Designing a nanobody against a bacterial MmcQ/YjbR family protein

The target is a bacterial protein of the MmcQ/YjbR family of DNA-binding proteins, and the sequence used may be just one domain of it. The site takes in a helical stretch, nearby strands and the adjoining loops. The binder is a nanobody (VHH) of 119 residues. All structures and binding effects described here are inferred by computation, not observed.

Target sequence: MARAGRCRCRPGRVQAGCRVSARGSPPLDRALVNLSTARRLALSLPDVTEEDHHGRPSFRVRGRIFATVPDQEHLNIFIEPMDVDGVVRLDPDVFAPVMWGQEVKGVRVHLPRASSVMVRDLLTAAWRRKAPKRGR

Starting nanobody: EVQLLESGGGLVQPGGSLRLSCAASGRPISKLTTAWFRQAPGKERELVSEILTKTFSIYADSVKGRFTISRDNSKNTLYLQMNSLKPEDTAVYYCNALEKRRDGIVEYWGQGTLVTVSS

Co-folded model of the target and the binder:
């Protein structure tokens, strides 16, 4: 059967494969990445706080900003500056550099065209860059 | 342990208005991020609006200018004021809340309230 893995667990890989949405879980939106989804990805990382930054959310680990929200369609993610050009080249319709003066600070993501996998990976990378080494 | 209960749905003519309410219990709504989602028949659930800060809320393009999200912390209630309703707004509307924990988030959903916009 080509469609194993409905409410059963997928053998061999992930835990019991089942993503147990405990309770009160209506159907999830899988079609698009929006700010609500991106925010959920950021807040799922350990020790993340969300704080007001000029009237918009900022996502921080131990007080250090790793992502900010310039408007409802974009997310600024502060990955290693040397990685920014490579990310932008992957898809210039989705990614653009964040510049402060002449300094590259990170990547701006156009959320409606981004994949959730890529947003999660970028958020994790930026978070790891700012997280304490022994704090995981 | 957060429970969300929506109300205010019903049948309304195009151009009409409704106000949805979502009463929260278990935690103060001021400690949660709150949103409205909707699911039309045969379609995937979509975000309608979410309150992110005291001065920043987001809206789906299809409802901007017609819908307004708000909350009253003293009544522990989230609202959605829907004006200039159209047949394409017909959907089950769900209240949503996020609670930040040290190791992630917990997401809560209400059971939904049906809004039907029909002539």
């Amino acid at each position: 059967m080509a469609r194993a893995g409905r409410c059963r667990c997928r053998p061999g890989r992930v835990q019991a494969g089942c993503r147990v949405s405990a309770r009160g879980s209506p159907p999830l939106d899988r079609a698009l990445v929006n700010l609500s989804t991106a925010r959920r990805l950021a807040l799922s990382l350990p020790d993340v706080t969300e704080e007001d930054h000029h009237g918009r959310p900022s996502f921080r680990v131990r007080g250090r900003i790793f992502a900010t929200v310039p408007d409802q369609e974009h997310l600024n993610i502060f990955i290693e500056p040397m990685d920014v050009d490579g990310v932008v080249r992957l898809d210039p319709d989705v990614f653009a550099p964040v510049m402060w003066g002449q300094e590259v600070k990170g990547v701006r993501v156009h959320l409606p065209r981004a994949s959730s996998v890529m947003v999660r990976d970028l958020l994790t990378a930026a978070w790891r860059r700012k997280a304490p080494k022994r704090g995981r | 342990e957060v429970q969300l209960l929506e109300s205010g749905g019903g049948l309304v003519q195009p151009g009409g208005s409704l106000r949805l309410s979502c009463a929260a219990s278990g935690r103060p709504i001021s400690k949660l991020t709150t949103a409205w989602f909707r699911q039309a028949p045969g379609k995937e659930r979509e975000l309608v609006s979410e309150i992110l800060t005291k001065t920043f809320s987001i809206y789906a393009d299809s409802v901007k200018g017609r819908f307004t999200i708000s909350r009253d912390n003293s009544k522990n209630t989230l609202y959605l004021q829907m004006n200039s309703l159209k047949p394409e707004d017909t959907a089950v509307y769900y209240c949503n809340a996020l609670e930040k924990r040290r190791d992630g988030i917990v997401e809560y959903w209400g059971q939904g309230t049906l809004v039907t916009v029909s002539s």

Positions are numbered sequentially along each chain, with no antibody numbering scheme. The target's helical stretch presents L35, S36, R39, R40, L43 and S44. Its strands contribute V48, E50, D52, R56, P57 and V69, and its loops add N34, L45, P46, D47, G55 and D71 to E73. Each step makes one or more replacements in the template, the best design up to that point, and is judged against it.

1. The binder's K54, in CDR2, has no lasting contact with the target, and D103, in CDR3, only grazes the target's S44. What does K54E + D103G do? The variant is a poorer predicted binder, so the starting design remains the template. Neither E54 nor G103 holds a steady contact. A change in charge or a more flexible CDR3 could be responsible, but the contacts offer no explanation, and the two replacements cannot be separated.

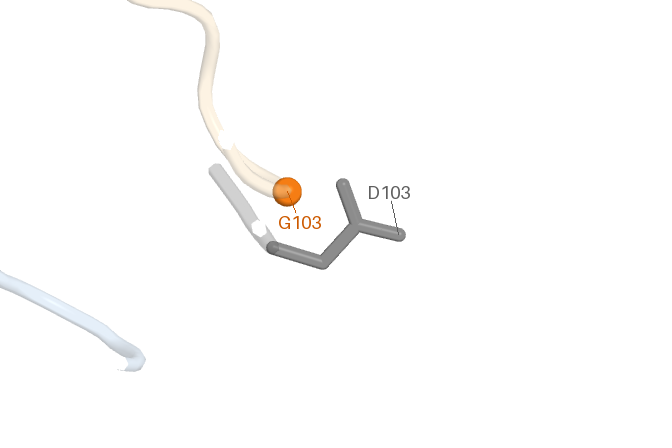
D103G, with the old side chain in gray and the new residue in orange; target residues, blue in these close-ups, are too distant to be drawn here. Each close-up shows one of several predicted models, with close polar atoms joined by dashes; the text counts only contacts that most of the models share.

2. The binder's Y108, at the end of CDR3, makes no steady contact with the target. How does Y108W fare? By the model, it is more likely to bind, and it becomes the template. W108 also stays clear of the target, while the pose shifts and the binder's F56 loses its packing against the target's D71. The contacts do not account for the gain, which may come indirectly from the way the larger ring supports the loop.

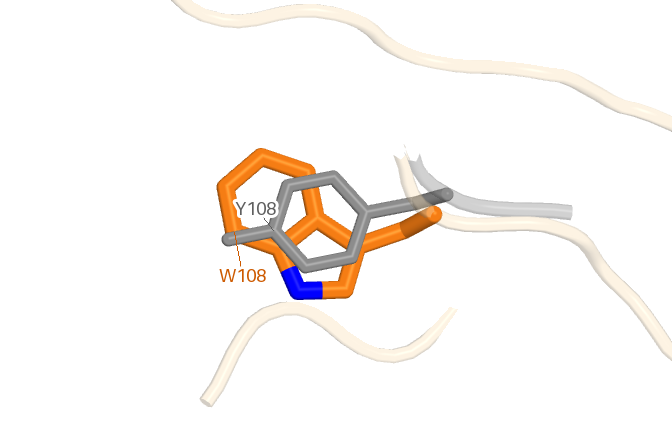
Y108W, with no target residue near enough to be drawn.

3. In CDR3, the binder's L98 rests against the target's R40. What happens with L98F? The result is a much poorer predicted binder and is set aside. F98 reaches the target's R39 and L43 as well as R40, and the pose moves. The binder's E50 gains packing on the target's S36 and its F56 on D71, while its E107 stops packing on R40. Extra contacts do not ensure a better design: in this template, the ring may fit only by disturbing its neighbours.

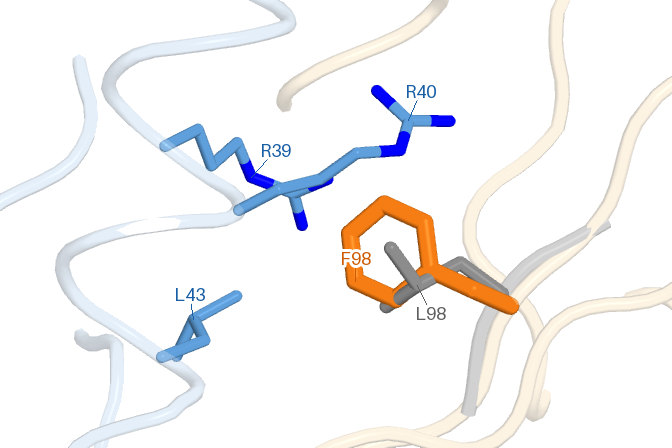
L98F with the target's R39, R40 and L43, the old binder laid onto the new pose.

4. The binder's T55, in CDR2, just brushes the target's G55, and its D103 now lies near the like charge of the target's D47. Is T55I + D103Y an improvement? The model makes it far less likely to bind, and the template stands. I55 packs against the target's G55 and Y103 against P46, and the like-charge pairing is gone. These apparent gains leave the loss unexplained. Either loop position may be ill suited to a bulkier, more hydrophobic side chain.

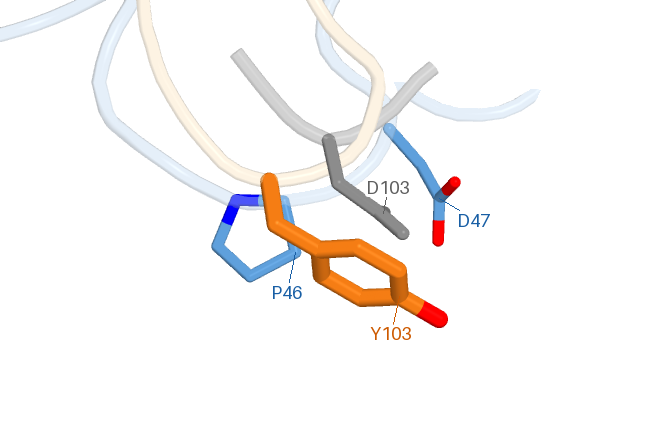
D103Y with the target's P46 and D47.

5. The binder's L98 still lies against the target's R40. What does shortening it with L98A do? This gives a far poorer predicted binder, which is not kept. The model cannot settle on a reliable placement, so no new contacts can be described. Arginine has a hydrocarbon stem beneath its charged tip, and alanine is probably too short to cover that part of R40.

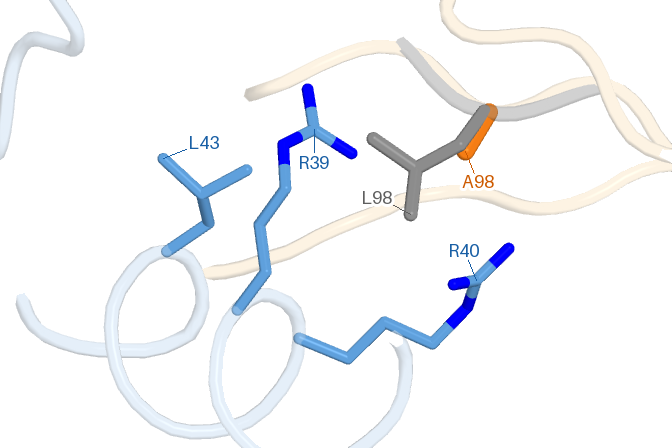
L98A laid onto the earlier design's pose, with the target's R39, R40 and L43.

6. In CDR1, the binder's T33 hydrogen-bonds to the target's R39 and packs against it. What follows from T33F? The variant is a better predicted binder and becomes the template, alongside W108. F33 gives up the hydrogen bond but lies against the target's R39, L43 and E50. In the shifted pose, the backbones of the binder's I51 and L52 accept hydrogen bonds from R39, and the binder's E50 packs on S36, although I58 loses its packing on S36 and E107 on R40. The ring probably covers this surface more fully, while the backbone meets the arginine's need for polar partners.

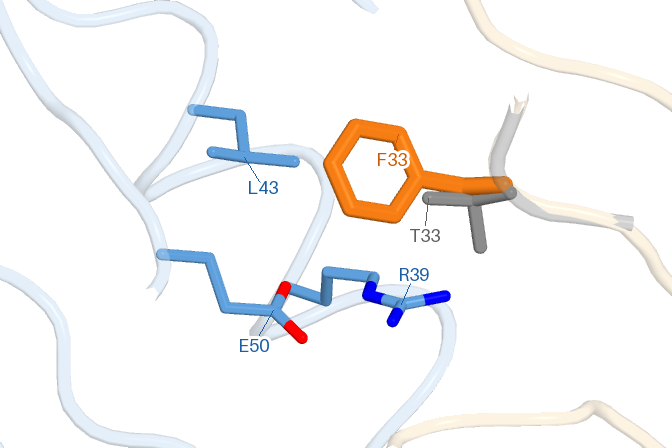
T33F with the target's R39, L43 and E50, the old binder laid onto the new pose.

7. The binder's T55 lightly touches the target's G55, and its E107, in CDR3, forms a salt bridge with the target's R40. Where does T55H + E107Q lead? By the model, the variant is much less likely to bind, and it is dropped. H55 still only brushes G55, and Q107 merely skims the target's V14, Q15, C18 and R40. As the pose shifts, the binder's E50 and F56 gain packing, but the hydrogen bonds from its L52 to R39 and its T53 to G55 disappear. Losing the salt bridge is a plausible cause, though the histidine may share the responsibility.

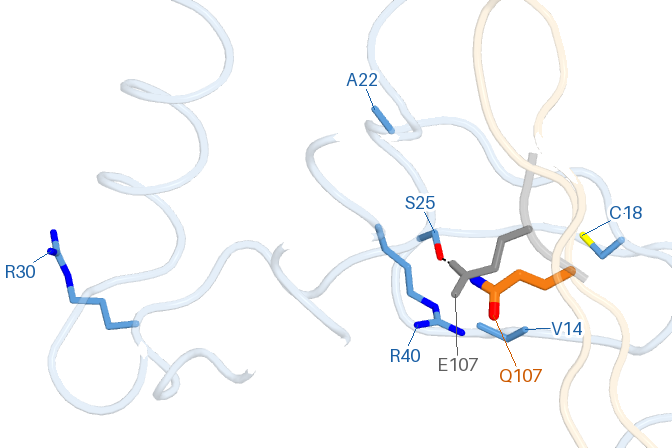
E107Q with the target's V14, C18, A22, S25, R30 and R40.

8. The binder's Y59, in CDR2, hydrogen-bonds through its backbone to the target's Q72. Does Y59E change the prediction? It is a poorer predicted binder, so Y59 stays. The backbone bond survives, the binder's I58 regains packing on the target's S36, and its L52 loses packing on R39. Added negative charge may be unwelcome where the binder's D61 already approaches the target's E73, or the tyrosine ring may help hold CDR2 in shape.

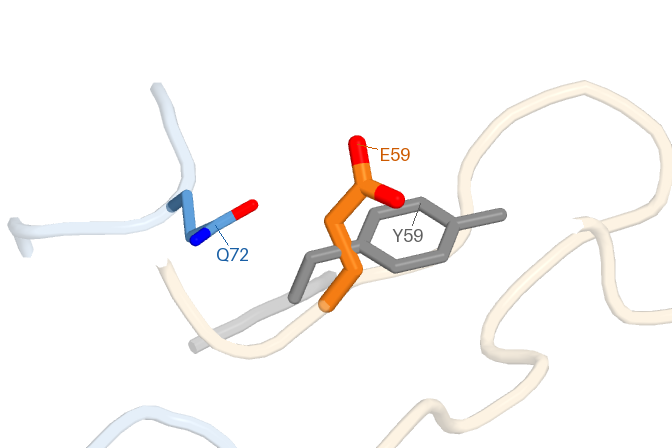
Y59E with the target's Q72.

9. In CDR3, the binder's I105 packs against the target's R40 and L43 and shares a backbone hydrogen bond with the target's G24. What is the effect of I105A? The model finds it far less likely to bind, and the template is unchanged. A105 makes only glancing contact with the target's R19 and L43. The pose shifts and the G24 bond is lost, while the binder's E50 gains packing on R39. A methyl group seems too small to cover the nonpolar patch formed by L43 and the stem of R40.

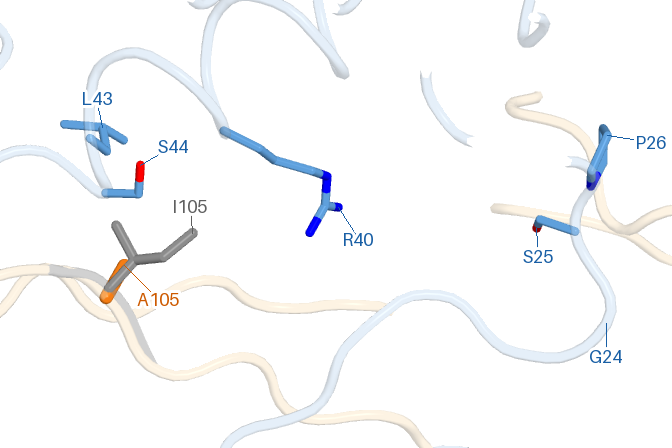
I105A with the target's G24, S25, P26, R40, L43 and S44.

10. The binder's L52, in CDR2, sits against the target's L35, R39 and P57, and its backbone hydrogen-bonds to R39. How does L52W compare? It is about as likely to bind, by the model, and the template keeps L52. W52 retains that packing and extends to the target's E50, F59 and V69, while the binder's E50 and F56 also gain packing. However, the pose shifts, the backbone bond to R39 goes, and the binder's T53 loses its hydrogen bond to G55 and its packing on R56 and P57. The large ring appears to gain about as much as it displaces.

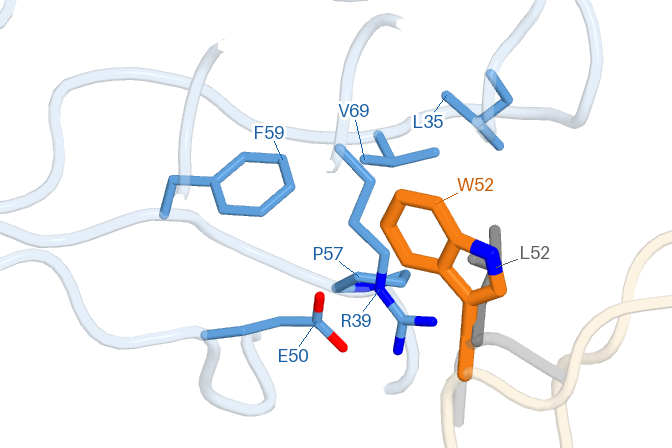
L52W with the target's L35, R39, E50, P57, F59 and V69.

11. The binder's F33 lies across the target's R39, L43 and E50. What does F33Q do there? A poorer predicted binder results, and F33 is retained. Q33 packs on R39 alone. In the altered pose the binder's E50 also packs on R39, but the backbone of its L52 no longer bonds to that arginine. Together with the earlier threonine, this suggests that a broad nonpolar face serves position 33 better than a polar side chain.

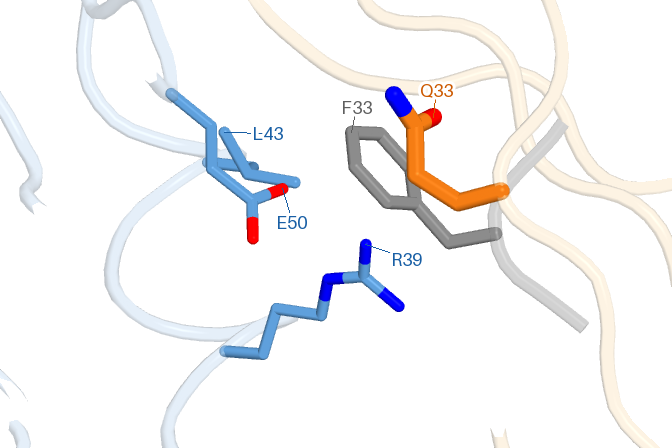
F33Q with the target's R39, L43 and E50.

12. The binder's I105 covers the target's R40 and L43, with its backbone bonded to G24. How does the isomeric replacement I105L fare? By the model it is less likely to bind, and it is not carried forward. L105 still packs on R40 and L43, but the pose shifts and the G24 bond is absent. The loss is milder than with alanine, which suggests that bulk does part of the work and that isoleucine's branching next to the backbone helps shape the loop.

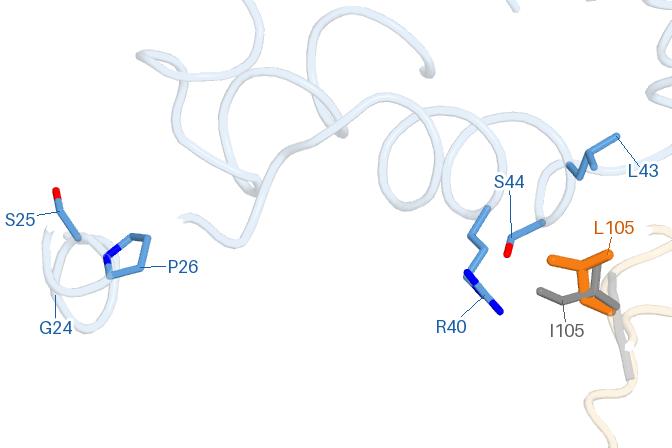
I105L with the target's G24, S25, P26, R40, L43 and S44.

13. In CDR3, the binder's N96 hydrogen-bonds to the target's R40, and its L98 packs against the same residue. What comes of N96E + L98E? The pair makes a much poorer predicted binder and is discarded. No dependable pose emerges. Acids might seem natural partners for arginine, but the binder's E50 and E107 already pair with R40, so more could crowd like charges while removing nonpolar cover. Neither replacement can be singled out.

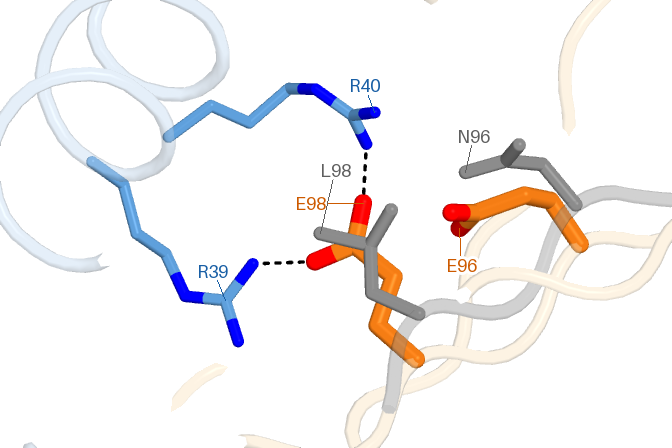
N96E + L98E with the target's R39 and R40.

14. The binder's D103 sits close to the target's D47, which is also negative. What does D103S achieve? The variant is less likely to bind, by the model, so D103 remains. The pose shifts, and S103 only grazes the target's S44 and P46. Removing an apparent repulsion brings no benefit, and the contacts do not show why. Aspartate may help shape the CDR3 turn, which would also fit the earlier variants carrying glycine or tyrosine here.

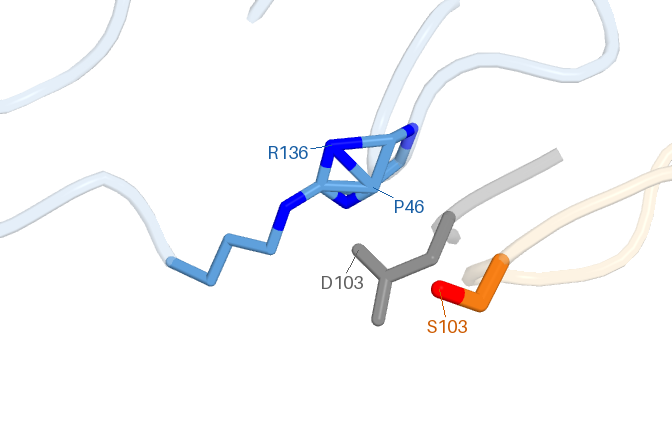
D103S with the target's P46 and R136.

15. The binder's L52 packs on the target's L35, R39 and P57, with a backbone bond to R39, and its L98 packs on R40. What does L52F + L98F yield? It is a far better predicted binder and becomes the template. F52 keeps the packing but not the backbone bond, and F98 spans R39, R40 and L43. In the new pose, the binder's T55 hydrogen-bonds to the backbone of the target's G55, its F56 packs on V69, and its G104 forms a backbone bond with S44. The binder's D103 no longer sits near D47. L98F alone is strongly unfavorable in step 3, before F33 is present, so its effect may depend on F33, F52 or both. The rings probably fit together around R39, but neither new one can take the credit alone.

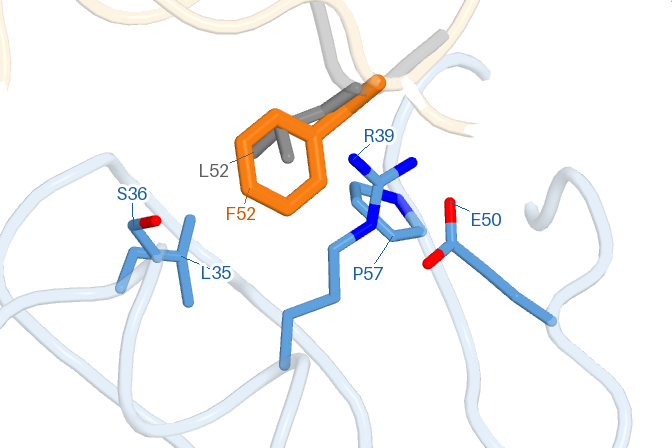
L52F with the target's L35, S36, R39, E50 and P57.

The best design overall is the one from step 15, carrying T33F + L52F + L98F + Y108W. It is a far better predicted binder than the starting nanobody, and its interface is modelled with confidence.

Final nanobody: EVQLLESGGGLVQPGGSLRLSCAASGRPISKLFTAWFRQAPGKERELVSEIFTKTFSIYADSVKGRFTISRDNSKNTLYLQMNSLKPEDTAVYYCNAFEKRRDGIVEWWGQGTLVTVSS

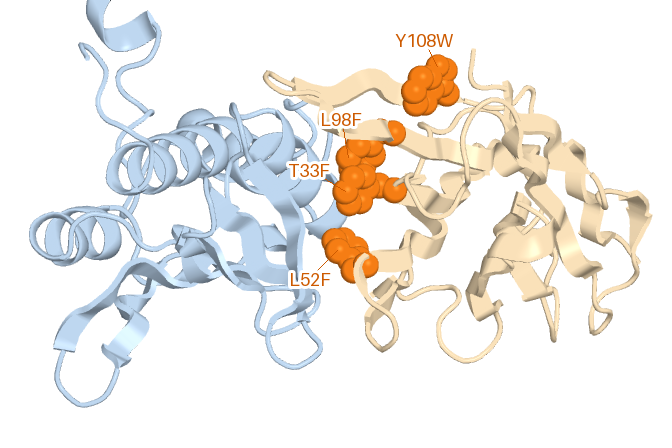
The whole final complex, with the target in pale blue, the binder in pale orange and the side chains that differ from the start as orange spheres.

The predictions favor a binder that gives the target's R39 and R40 both nonpolar cover and polar partners, while also covering L35, L43 and P57. On the binder, that means phenylalanine at 33, phenylalanines at 52 and 98 taken together, and isoleucine at 105. The binder's E50 and E107 supply salt bridges to the arginines, N96 hydrogen-bonds to R40, and the backbone of I51 bonds to R39. Around this centre, the binder's T53, T55, K100, R102 and G104 hydrogen-bond to the target's backbone, and F56 and I58 extend the cover over L35. The model also prefers W108, Y59 and D103, for reasons the contacts leave open.

The predictions weigh against alanine at binder positions 98 or 105, leucine at 105, a polar side chain at 33, and acids at 59 or at 96 and 98 together. Variants that enlarge T55 or neutralize E107 also fare badly, though only tested with a second replacement. Bulk alone is not rewarded: tryptophan at 52 brings no net gain, and phenylalanine at 98 is favored only in the company of the other rings.